The binder covered a long, mostly helical surface on an HK97 gp10 family phage protein from Nitrobacteraceae, running from the target's N-terminal helix to a hydrophobic patch formed by further helices and a strand. The starting design was a 76-residue minibinder with two helices and a lysine-rich tail.

Target sequence: MARRINQSVQRFRKLTEELKAEVHAEAVKELNAQADNLVRLMVLAAPHDEGNLEHSVRKVPDRTKDTVVRVVAGGRLTTRPAVSSKPFDYARADEFGTAKMAAKPFFFPTYRLTKKKMISAMKRKITKSIKSRSAE

Starting binder: DLEAEIEAAEKELEKELVKMIKSGAKGEDEEGIIEHLLKKLKKKIKKLLMKQFNKFMDSVDEIEKKPKKKKKKKKK

Co-folded model of the target and the binder:
């Protein structure tokens, strides 16, 4: 009894470790594929009158978790040095507008239009991965 | 935290495995019990991972307000 239980627990642990590793790898792969696609769509949607805005769109990995990725726009490429005051990053101004400039949003509209498809695609790939690994 | 929730679920299912083997109920063999519990774990991992992906989508929305657009309204 006790020897059988220990053997069954060890087998269960082995199978769960294999499952976790496989699902983790597929999740990371699909997350990055969807983030890359989102970046591509945002680049296409960005106002092109300043080439640096579209080149500022990138994914940024999380520092601690490979199952988390951020997609960002702005930063150094869209920050203008100021002659007399603090540097100005025009990416936010383009997205939301200012008192002097009408908004030219691209980032959040693209995200909102693609969000459900991205989540559905990730769900399908993870479900497929879990089912195809059941024989192990 | 995703990994912590998965580990907690594993530990619960290990306890259930021991209980089901000790009871010997229903004539299921140990391999059938393991397969059943692995199915439960697969469903839980899928649920937790989709929760994490929904948080990623929410974080893209929030993080973009922060990062890197960085709340960079540089108004005087």
């Amino acid at each position: 009894m006790a020897r059988r239980i220990n053997q069954s627990v060890q087998r269960f642990r082995k199978l769960t470790e294999e499952l976790k590793a496989e699902v983790h790898a597929e999740a990371v792969k699909e997350l990055n594929a969807q983030a890359d696609n989102l970046v591509r769509l945002m680049v296409l949607a960005a106002p092109h009158d300043e080439g640096n805005l579209e080149h500022s769109v990138r994914k940024v990995p999380d520092r601690t978790k490979d199952t988390v990725v951020r997609v960002v726009a702005g930063g150094r490429l869209t920050t203008r040095p100021a002659v007399s005051s603090k540097p100005f990053d025009y990416a936010r101004a383009d997205e939301f507008g200012t008192a002097k400039m009408a908004a030219k949003p691209f980032f959040f509209p693209t995200y909102r239009l693609t969000k459900k498809k991205m989540i559905s695609a990730m769900k399908r790939k993870i479900t497929k991965s879990i089912k195809s690994r059941s024989a192990e | 935290d995703l990994e912590a929730e998965i580990e907690a679920a594993e530990k619960e299912l290990e306890k259930e495995l021991v209980k089901m083997i000790k009871s010997g109920a229903k004539g299921e063999d140990e391999e059938g019990i393991i397969e059943h519990l692995l199915k439960k774990l697969k469903k839980k991992i899928k649920k937790l991972l989709m929760k994490q992906f929904n948080k990623f989508m929410d974080s893209v929305d929030e993080i973009e307000k922060k990062p890197k657009k960085k709340k960079k309204k540089k108004k005087k």

All structures and effects on binding were computed from a model's assessment of the interface, not measured. Each round edited the best binder so far, called the reference. Three-letter residue names belong to the target unless marked as the binder's.

Round 1 combined I21V, L37P and K74N. The isoleucine had touched Ile5, the leucine Phe12, and the tail lysine nothing consistently. The variant scored level with the reference and was not kept. Valine and proline preserved those contacts, with valine also reaching Arg4, which may explain why even a helix-straining proline was tolerated.

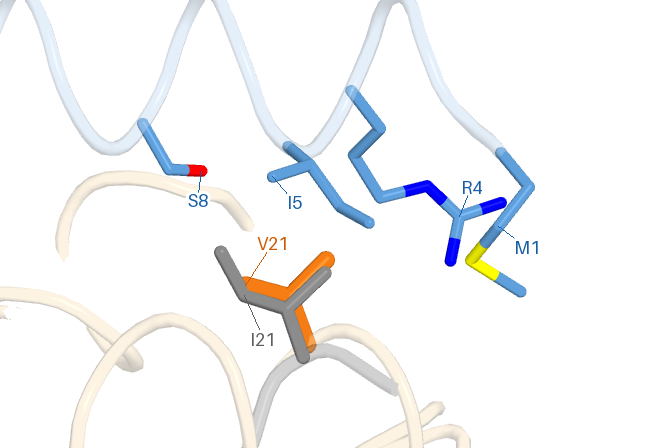
I21V near Arg4, Ile5 and Ser8, with the old side chain gray, the new one orange and target residues blue. The close-ups each come from a single predicted structure, whose polar contacts are dashed; the description keeps to bonds found in a majority of the models.

Round 2 made D1E and E31W, where the original acids formed salt bridges with Lys65 and Arg11, respectively. Binding was predicted to be far weaker. The first bridge survived, but tryptophan merely lay against Arg11, so losing that charge pair was the likelier cause.

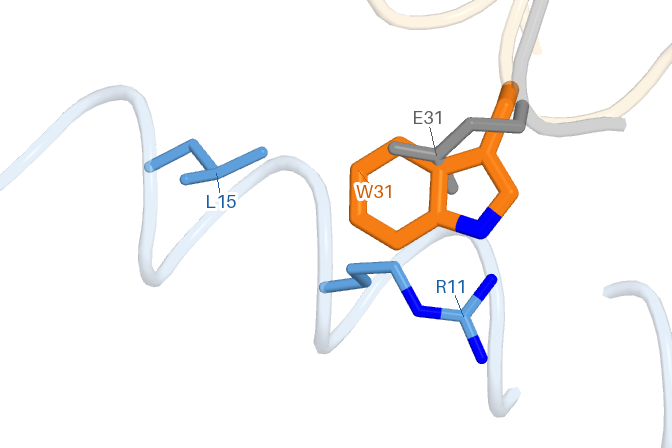
E31W beside Arg11 and Leu15.

In round 3, L17H replaced a leucine against Val9 and Phe12, I34G an isoleucine against Ser8 and Arg11, and K69I a free tail lysine. The design ranked far lower and could not be placed reliably on the target. Removing two hydrophobic side chains plausibly undermined its hold on the target's N-terminal helix.

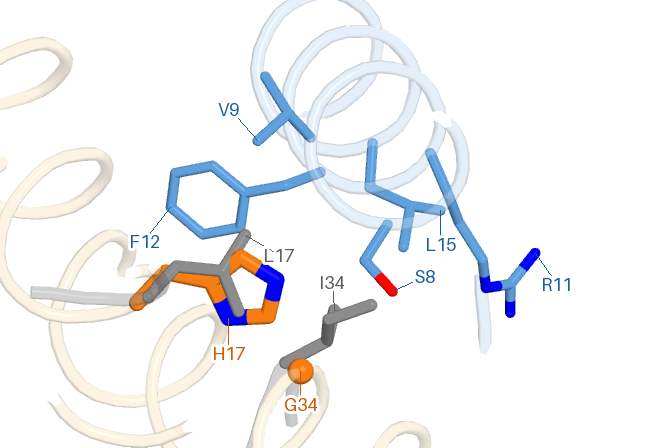
L17H and I34G laid onto the reference pose, near Ser8, Val9, Arg11 and Phe12.

Round 4 tried I63Q and K68T, at positions with no stable target contact. The pair scored far below the reference. Neither new residue found a partner, but the binder shifted, losing its bridge to Arg4 and aromatic contacts with Ile126 and Val69 while gaining two other salt bridges. Contacts at the edited sites did not explain the drop.

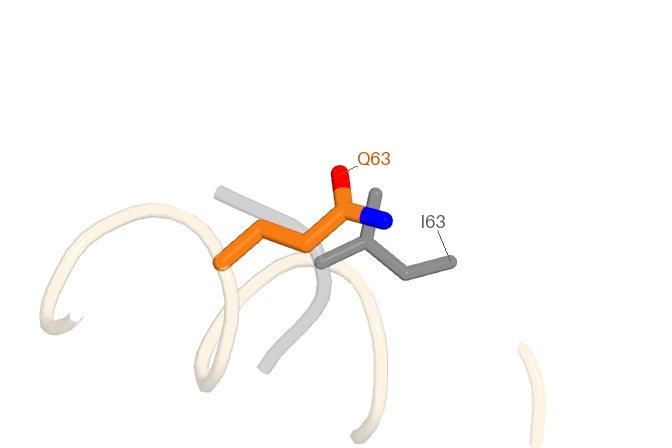
I63Q with the old binder laid onto the new pose and no target residue close enough to draw.

Round 5 brought I45L, M57V and P67N. The isoleucine had rested on Leu19, the methionine among Tyr111, Lys115, Met118 and Ile119, and the proline had no regular partner. The combination was computed to be strongly unfavorable, leaving no dependable pose. Short, branched valine may have failed to fill the methionine's space, though no edit was isolated.

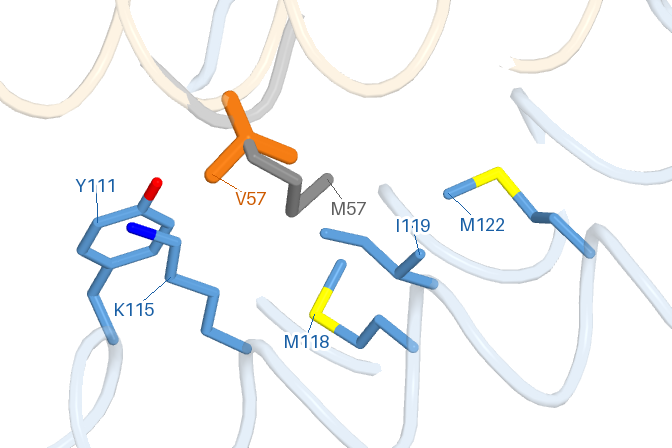
M57V laid onto the reference pose, among Tyr111, Lys115, Met118 and Ile119.

Round 6 paired E10F with K46L. The glutamate had hydrogen-bonded to Thr16 and bridged to Lys20, close to the like-charged Glu17, while the lysine touched Lys123 and hydrogen-bonded to Thr127. This was expected to be a weaker binder. Phenylalanine lay against Phe12, Arg13 and Thr16, and leucine still met Lys123, but that packing apparently did not repay the lost polar bonds.

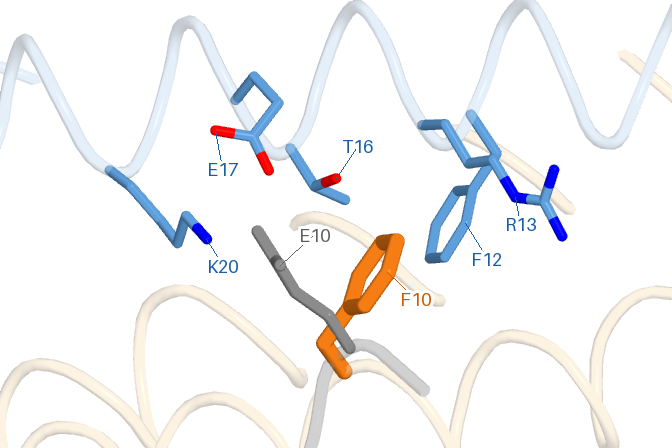
E10F near Phe12, Arg13, Thr16, Glu17 and Lys20.

Round 7 introduced D1E, K42R and E64K. The aspartate had paired with Lys65, the lysine touched Leu19 and Ile130, and the glutamate leaned on Phe108. The result ranked far lower. Arginine kept both contacts, but the Lys65 bridge disappeared and binder Lys64 only grazed Phe108. Reversing a charge against this basic target may have contributed.

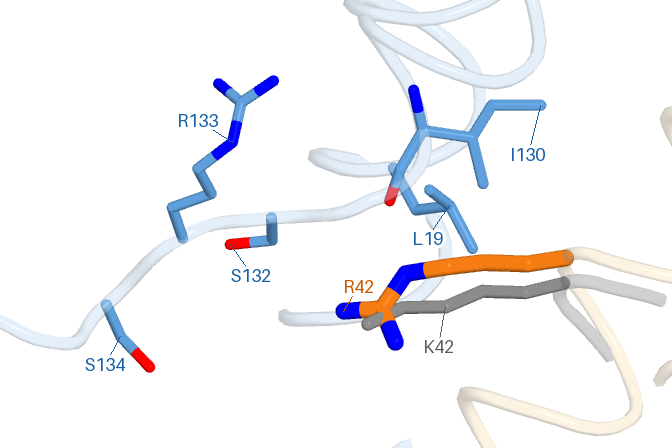
K42R near Leu19, Ile130 and Arg133.

In round 8, M50S changed a methionine that touched Lys123, and I63V an isoleucine without a lasting contact. The variant scored below the reference. In a shifted pose, valine reached Ala73, Glu95 and Phe107, but serine hardly met Lys123 and binder Lys46 lost both its partners. Those losses probably outweighed the gain.

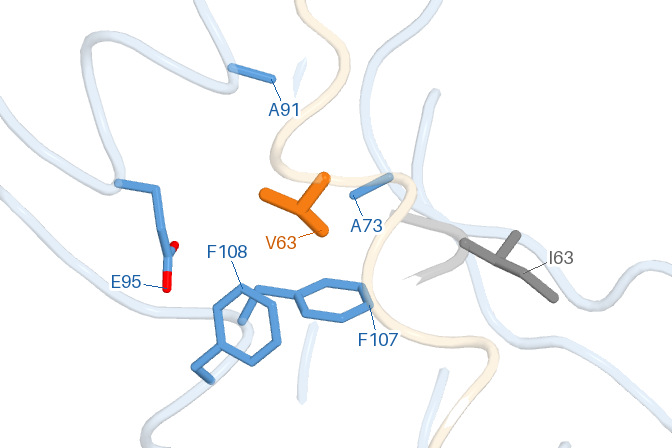
I63V near Ala73, Glu95 and Phe107, with the old binder laid onto the new pose.

Round 9 tested E10D at the Thr16 and Lys20 contact, M50L at the Lys123 contact, and K73Y in the free tail. The ranking was essentially unchanged, so the reference stayed. Although the pose moved, aspartate kept both polar bonds, still near Glu17, and leucine still touched Lys123. Similar chemistry seemed to suffice.

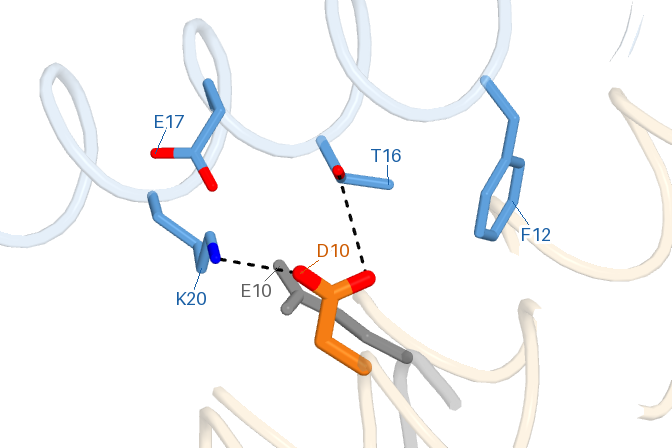
E10D beside Thr16, Glu17 and Lys20.

Round 10 applied E10Q to the same glutamate near Glu17, and L38F to a leucine touching Phe12, Leu15 and Thr16. The design was predicted to bind more tightly and became the reference. With the binder repositioned, glutamine hydrogen-bonded to Thr16, Glu17 and Lys20. The phenylalanine spanned Leu15, Thr16 and Leu19 and the C-terminal Arg133, Ser134 and Ala135. Relief of charge repulsion and a ring linking two parts of the target could both have helped, but their shares were not separated.

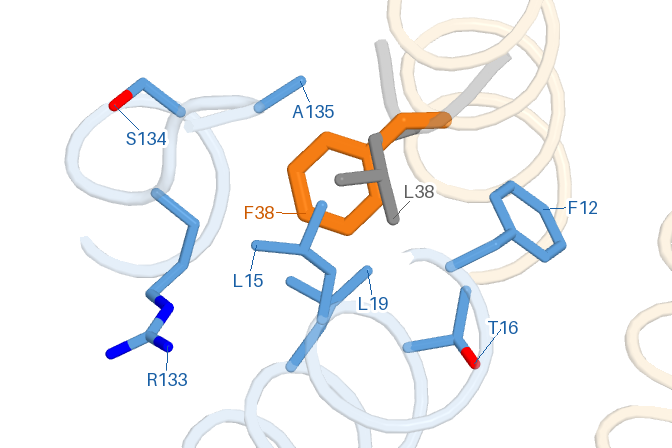
L38F among Leu15, Thr16, Leu19, Arg133, Ser134 and Ala135.

Round 11 made L37M at the Phe12 contact, M57P at the methionine lying among Tyr111, Lys115, Met118 and Ile119, and K71R in the unengaged tail. It ranked lower than the new reference. Binder Met37 still touched Phe12, while the proline, in a shifted pose, made only backbone hydrogen bonds to Tyr111 and Lys115. The missing side-chain packing was a likely cost.

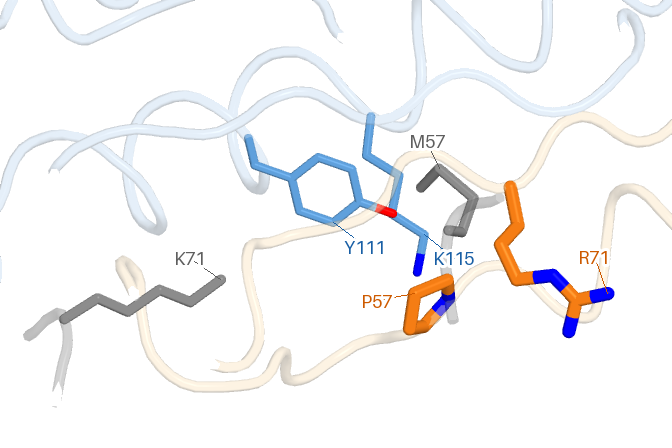
M57P and K71R with Tyr111 and Lys115, the old binder laid onto the new pose.

Round 12 combined E7Q, M50Y and F56Y. The glutamate had no steady partner, the methionine touched Lys123, and the phenylalanine nestled against Leu31, Ala35, Val69, Val71 and Met118. The edits were computed to be unfavorable. The pose changed, and binder Tyr50 kept Lys123 and bonded to Thr127, but binder Tyr56 touched only Ile119. Its hydroxyl may have suited the nonpolar pocket poorly.

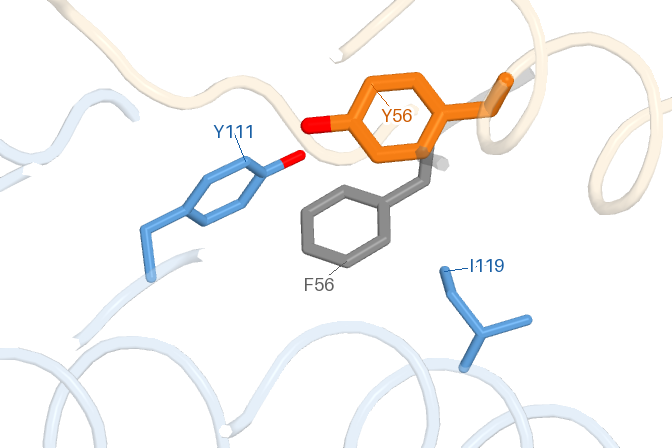
F56Y near Tyr111 and Ile119, with the old binder laid onto the new pose.

In round 13, L17W replaced the leucine on Val9 and Phe12, and E30Y a glutamate that bridged to Arg4 and hydrogen-bonded to Ser8. A far weaker binder was expected. Tryptophan touched Ser8 and Val9 but left Phe12, and tyrosine only brushed Ser8. Poor fit and lost polar bonds were both plausible causes.

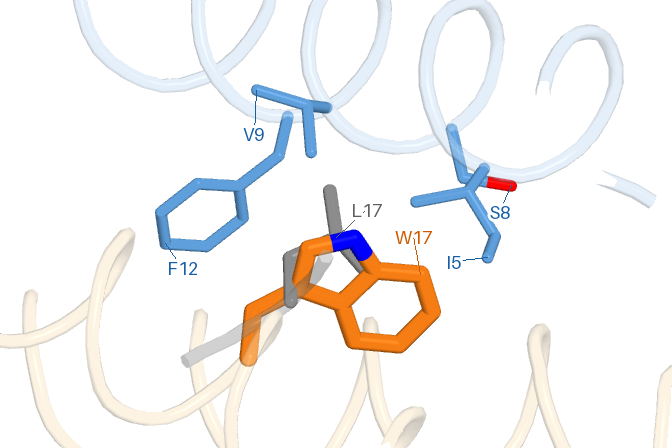
L17W near Ile5, Ser8, Val9 and Phe12.

Round 14 put L17I at that same Val9 and Phe12 contact, with K74M in the free tail. It scored below the reference. Isoleucine traded Val9 for Ser8, methionine reached Phe88 and Ala93, and the shifted binder lost its hydrogen bond to Thr16. Leucine's shape may matter here, although the tail could also have moved the pose.

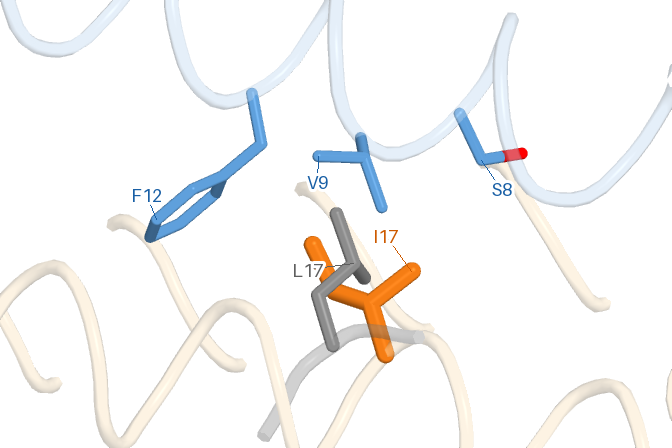
L17I beside Ser8, Val9 and Phe12.

Round 15 tried K46P, F56A and V60A. The lysine had contacted Lys123, Thr127 and Ile130, the phenylalanine the pocket around Leu31 and Val69, and the valine Phe107 and Tyr111. Predicted binding was far weaker, and no trustworthy pose emerged. Trimming two hydrophobic side chains while placing proline mid-helix probably damaged both packing and shape.

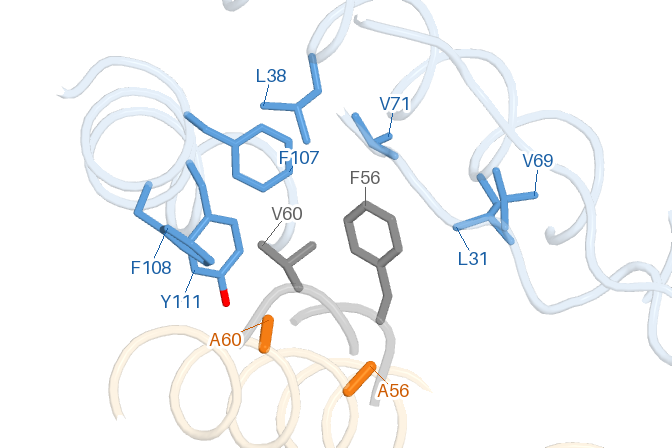
F56A and V60A near Leu31, Val69, Val71, Phe107 and Tyr111.

Round 16 involved K26R, L41R and K68Q. The two lysines had only skimmed Arg4 and Arg92, whereas the leucine sat on Thr16 and Leu19. The variant ranked far lower, with its placement uncertain. Forcing a charge against Leu19 seemed the likeliest problem.

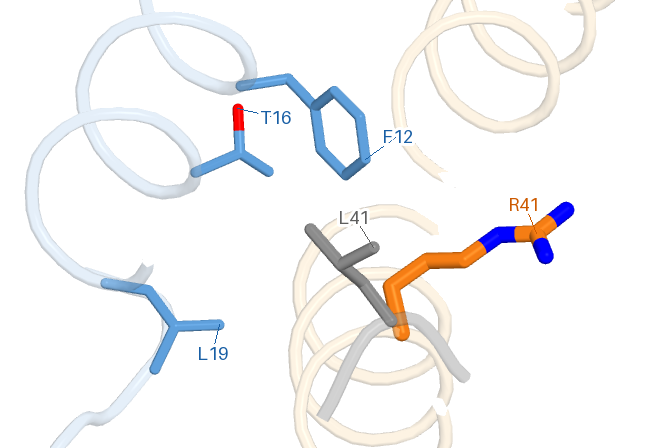
L41R laid onto the reference pose, beside Phe12, Thr16 and Leu19.

Round 17 made L49V, V60I and I63Q. In the reference, the leucine touched Ile126, the valine Phe107 and Tyr111, and the isoleucine Val72. This design scored above the reference and replaced it. The pose shifted, with binder Val49 keeping Ile126 and binder Ile60 meeting Phe108 and Tyr111. The glutamine hydrogen-bonded to the backbone of Val71, bonded through its own backbone to Arg92, and lay against Phe108. A better fit around Phe108 may have helped. I63Q had also appeared in the much poorer round 4, so any benefit from it probably depended on the surrounding edits.

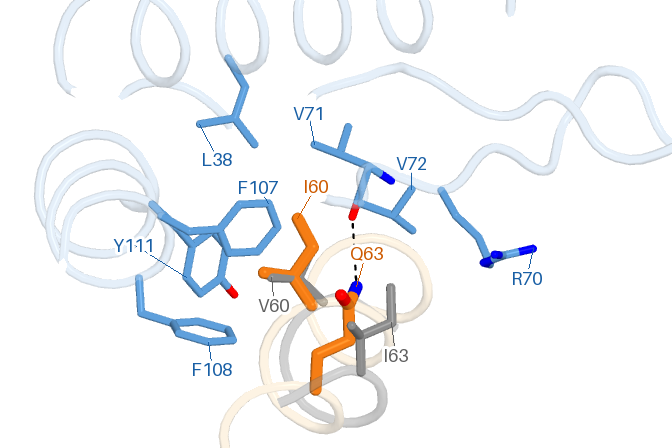
I63Q and V60I near Val71, Val72, Phe107, Phe108 and Tyr111.

Round 18 brought I21M at the Ile5 contact, G27P in an unengaged loop, and M57F at the methionine touching Tyr111, Lys115 and Met118. The set was computed to be neutral and was dropped. Binder Met21 added Arg4 and Ser8, proline met Arg4, and phenylalanine added Ile119 and Met122. Losses elsewhere, including a hydrogen bond to the Ile130 backbone, may have offset the extra packing.

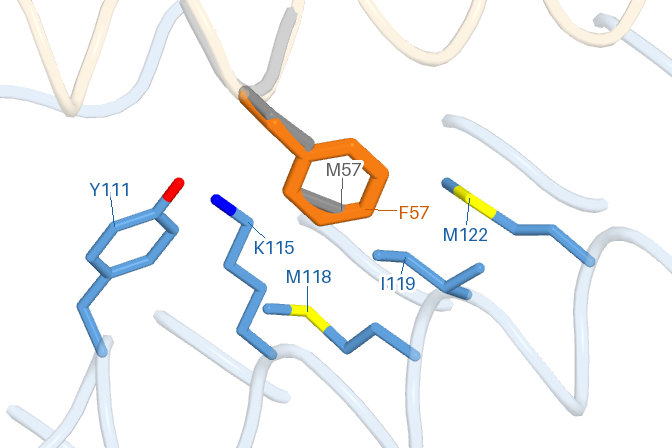
M57F among Tyr111, Lys115, Met118, Ile119 and Met122.

Round 19 paired A9Q, at an alanine with no stable contact, with E30F, at the glutamate bonded to Arg4 and Ser8. It ranked alongside the reference, which stayed. The glutamine remained free and phenylalanine rested on Arg4. Binder Glu28 took over the salt bridge, perhaps compensating for the lost acid.

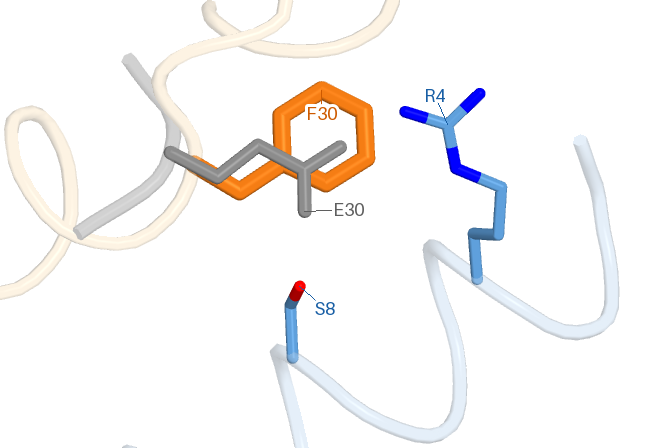
E30F beside Arg4 and Ser8.

The best design overall came from round 17 and carried E10Q, L38F, L49V, V60I and I63Q. It ranked far higher than the start, with a confidently predicted interface.

Final binder: DLEAEIEAAQKELEKELVKMIKSGAKGEDEEGIIEHLFKKLKKKIKKLVMKQFNKFMDSIDEQEKKPKKKKKKKKK

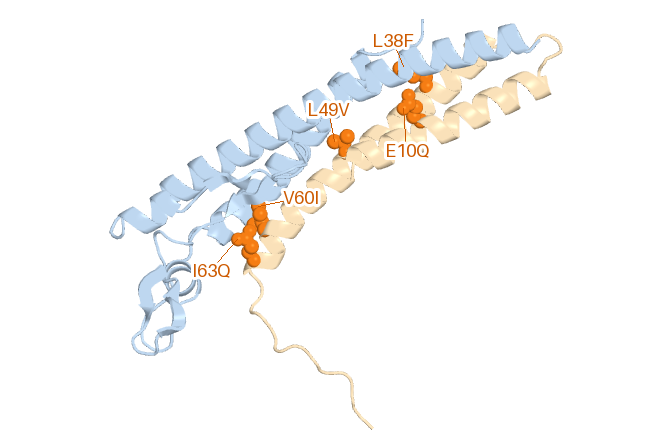
The final complex, with the target pale blue, the binder pale orange and side chains that differ from the start as orange spheres.

The predictions favored a long hydrophobic face with polar partners along its edges. Against the target's N-terminal helix, that meant leucine at binder positions 17 and 41, isoleucine at 34, and phenylalanine at 38 reaching across to the target's C-terminal residues. Around these, they favored glutamine at 10, lysine at 46 near Thr127, and acids facing Arg4 and Arg11. Farther along, binder Phe53 and Phe56 covered the patch around Leu31, position 57 accepted a large nonpolar methionine or phenylalanine, and binder Ile60 and Gln63 fitted together around Phe108.

Designs generally fared worse when they shrank these hydrophobic side chains, put a charge or hydroxyl into nonpolar sites, or gave up polar bonds without a replacement. Because edits always came in groups, each preference at a single position remained an inference.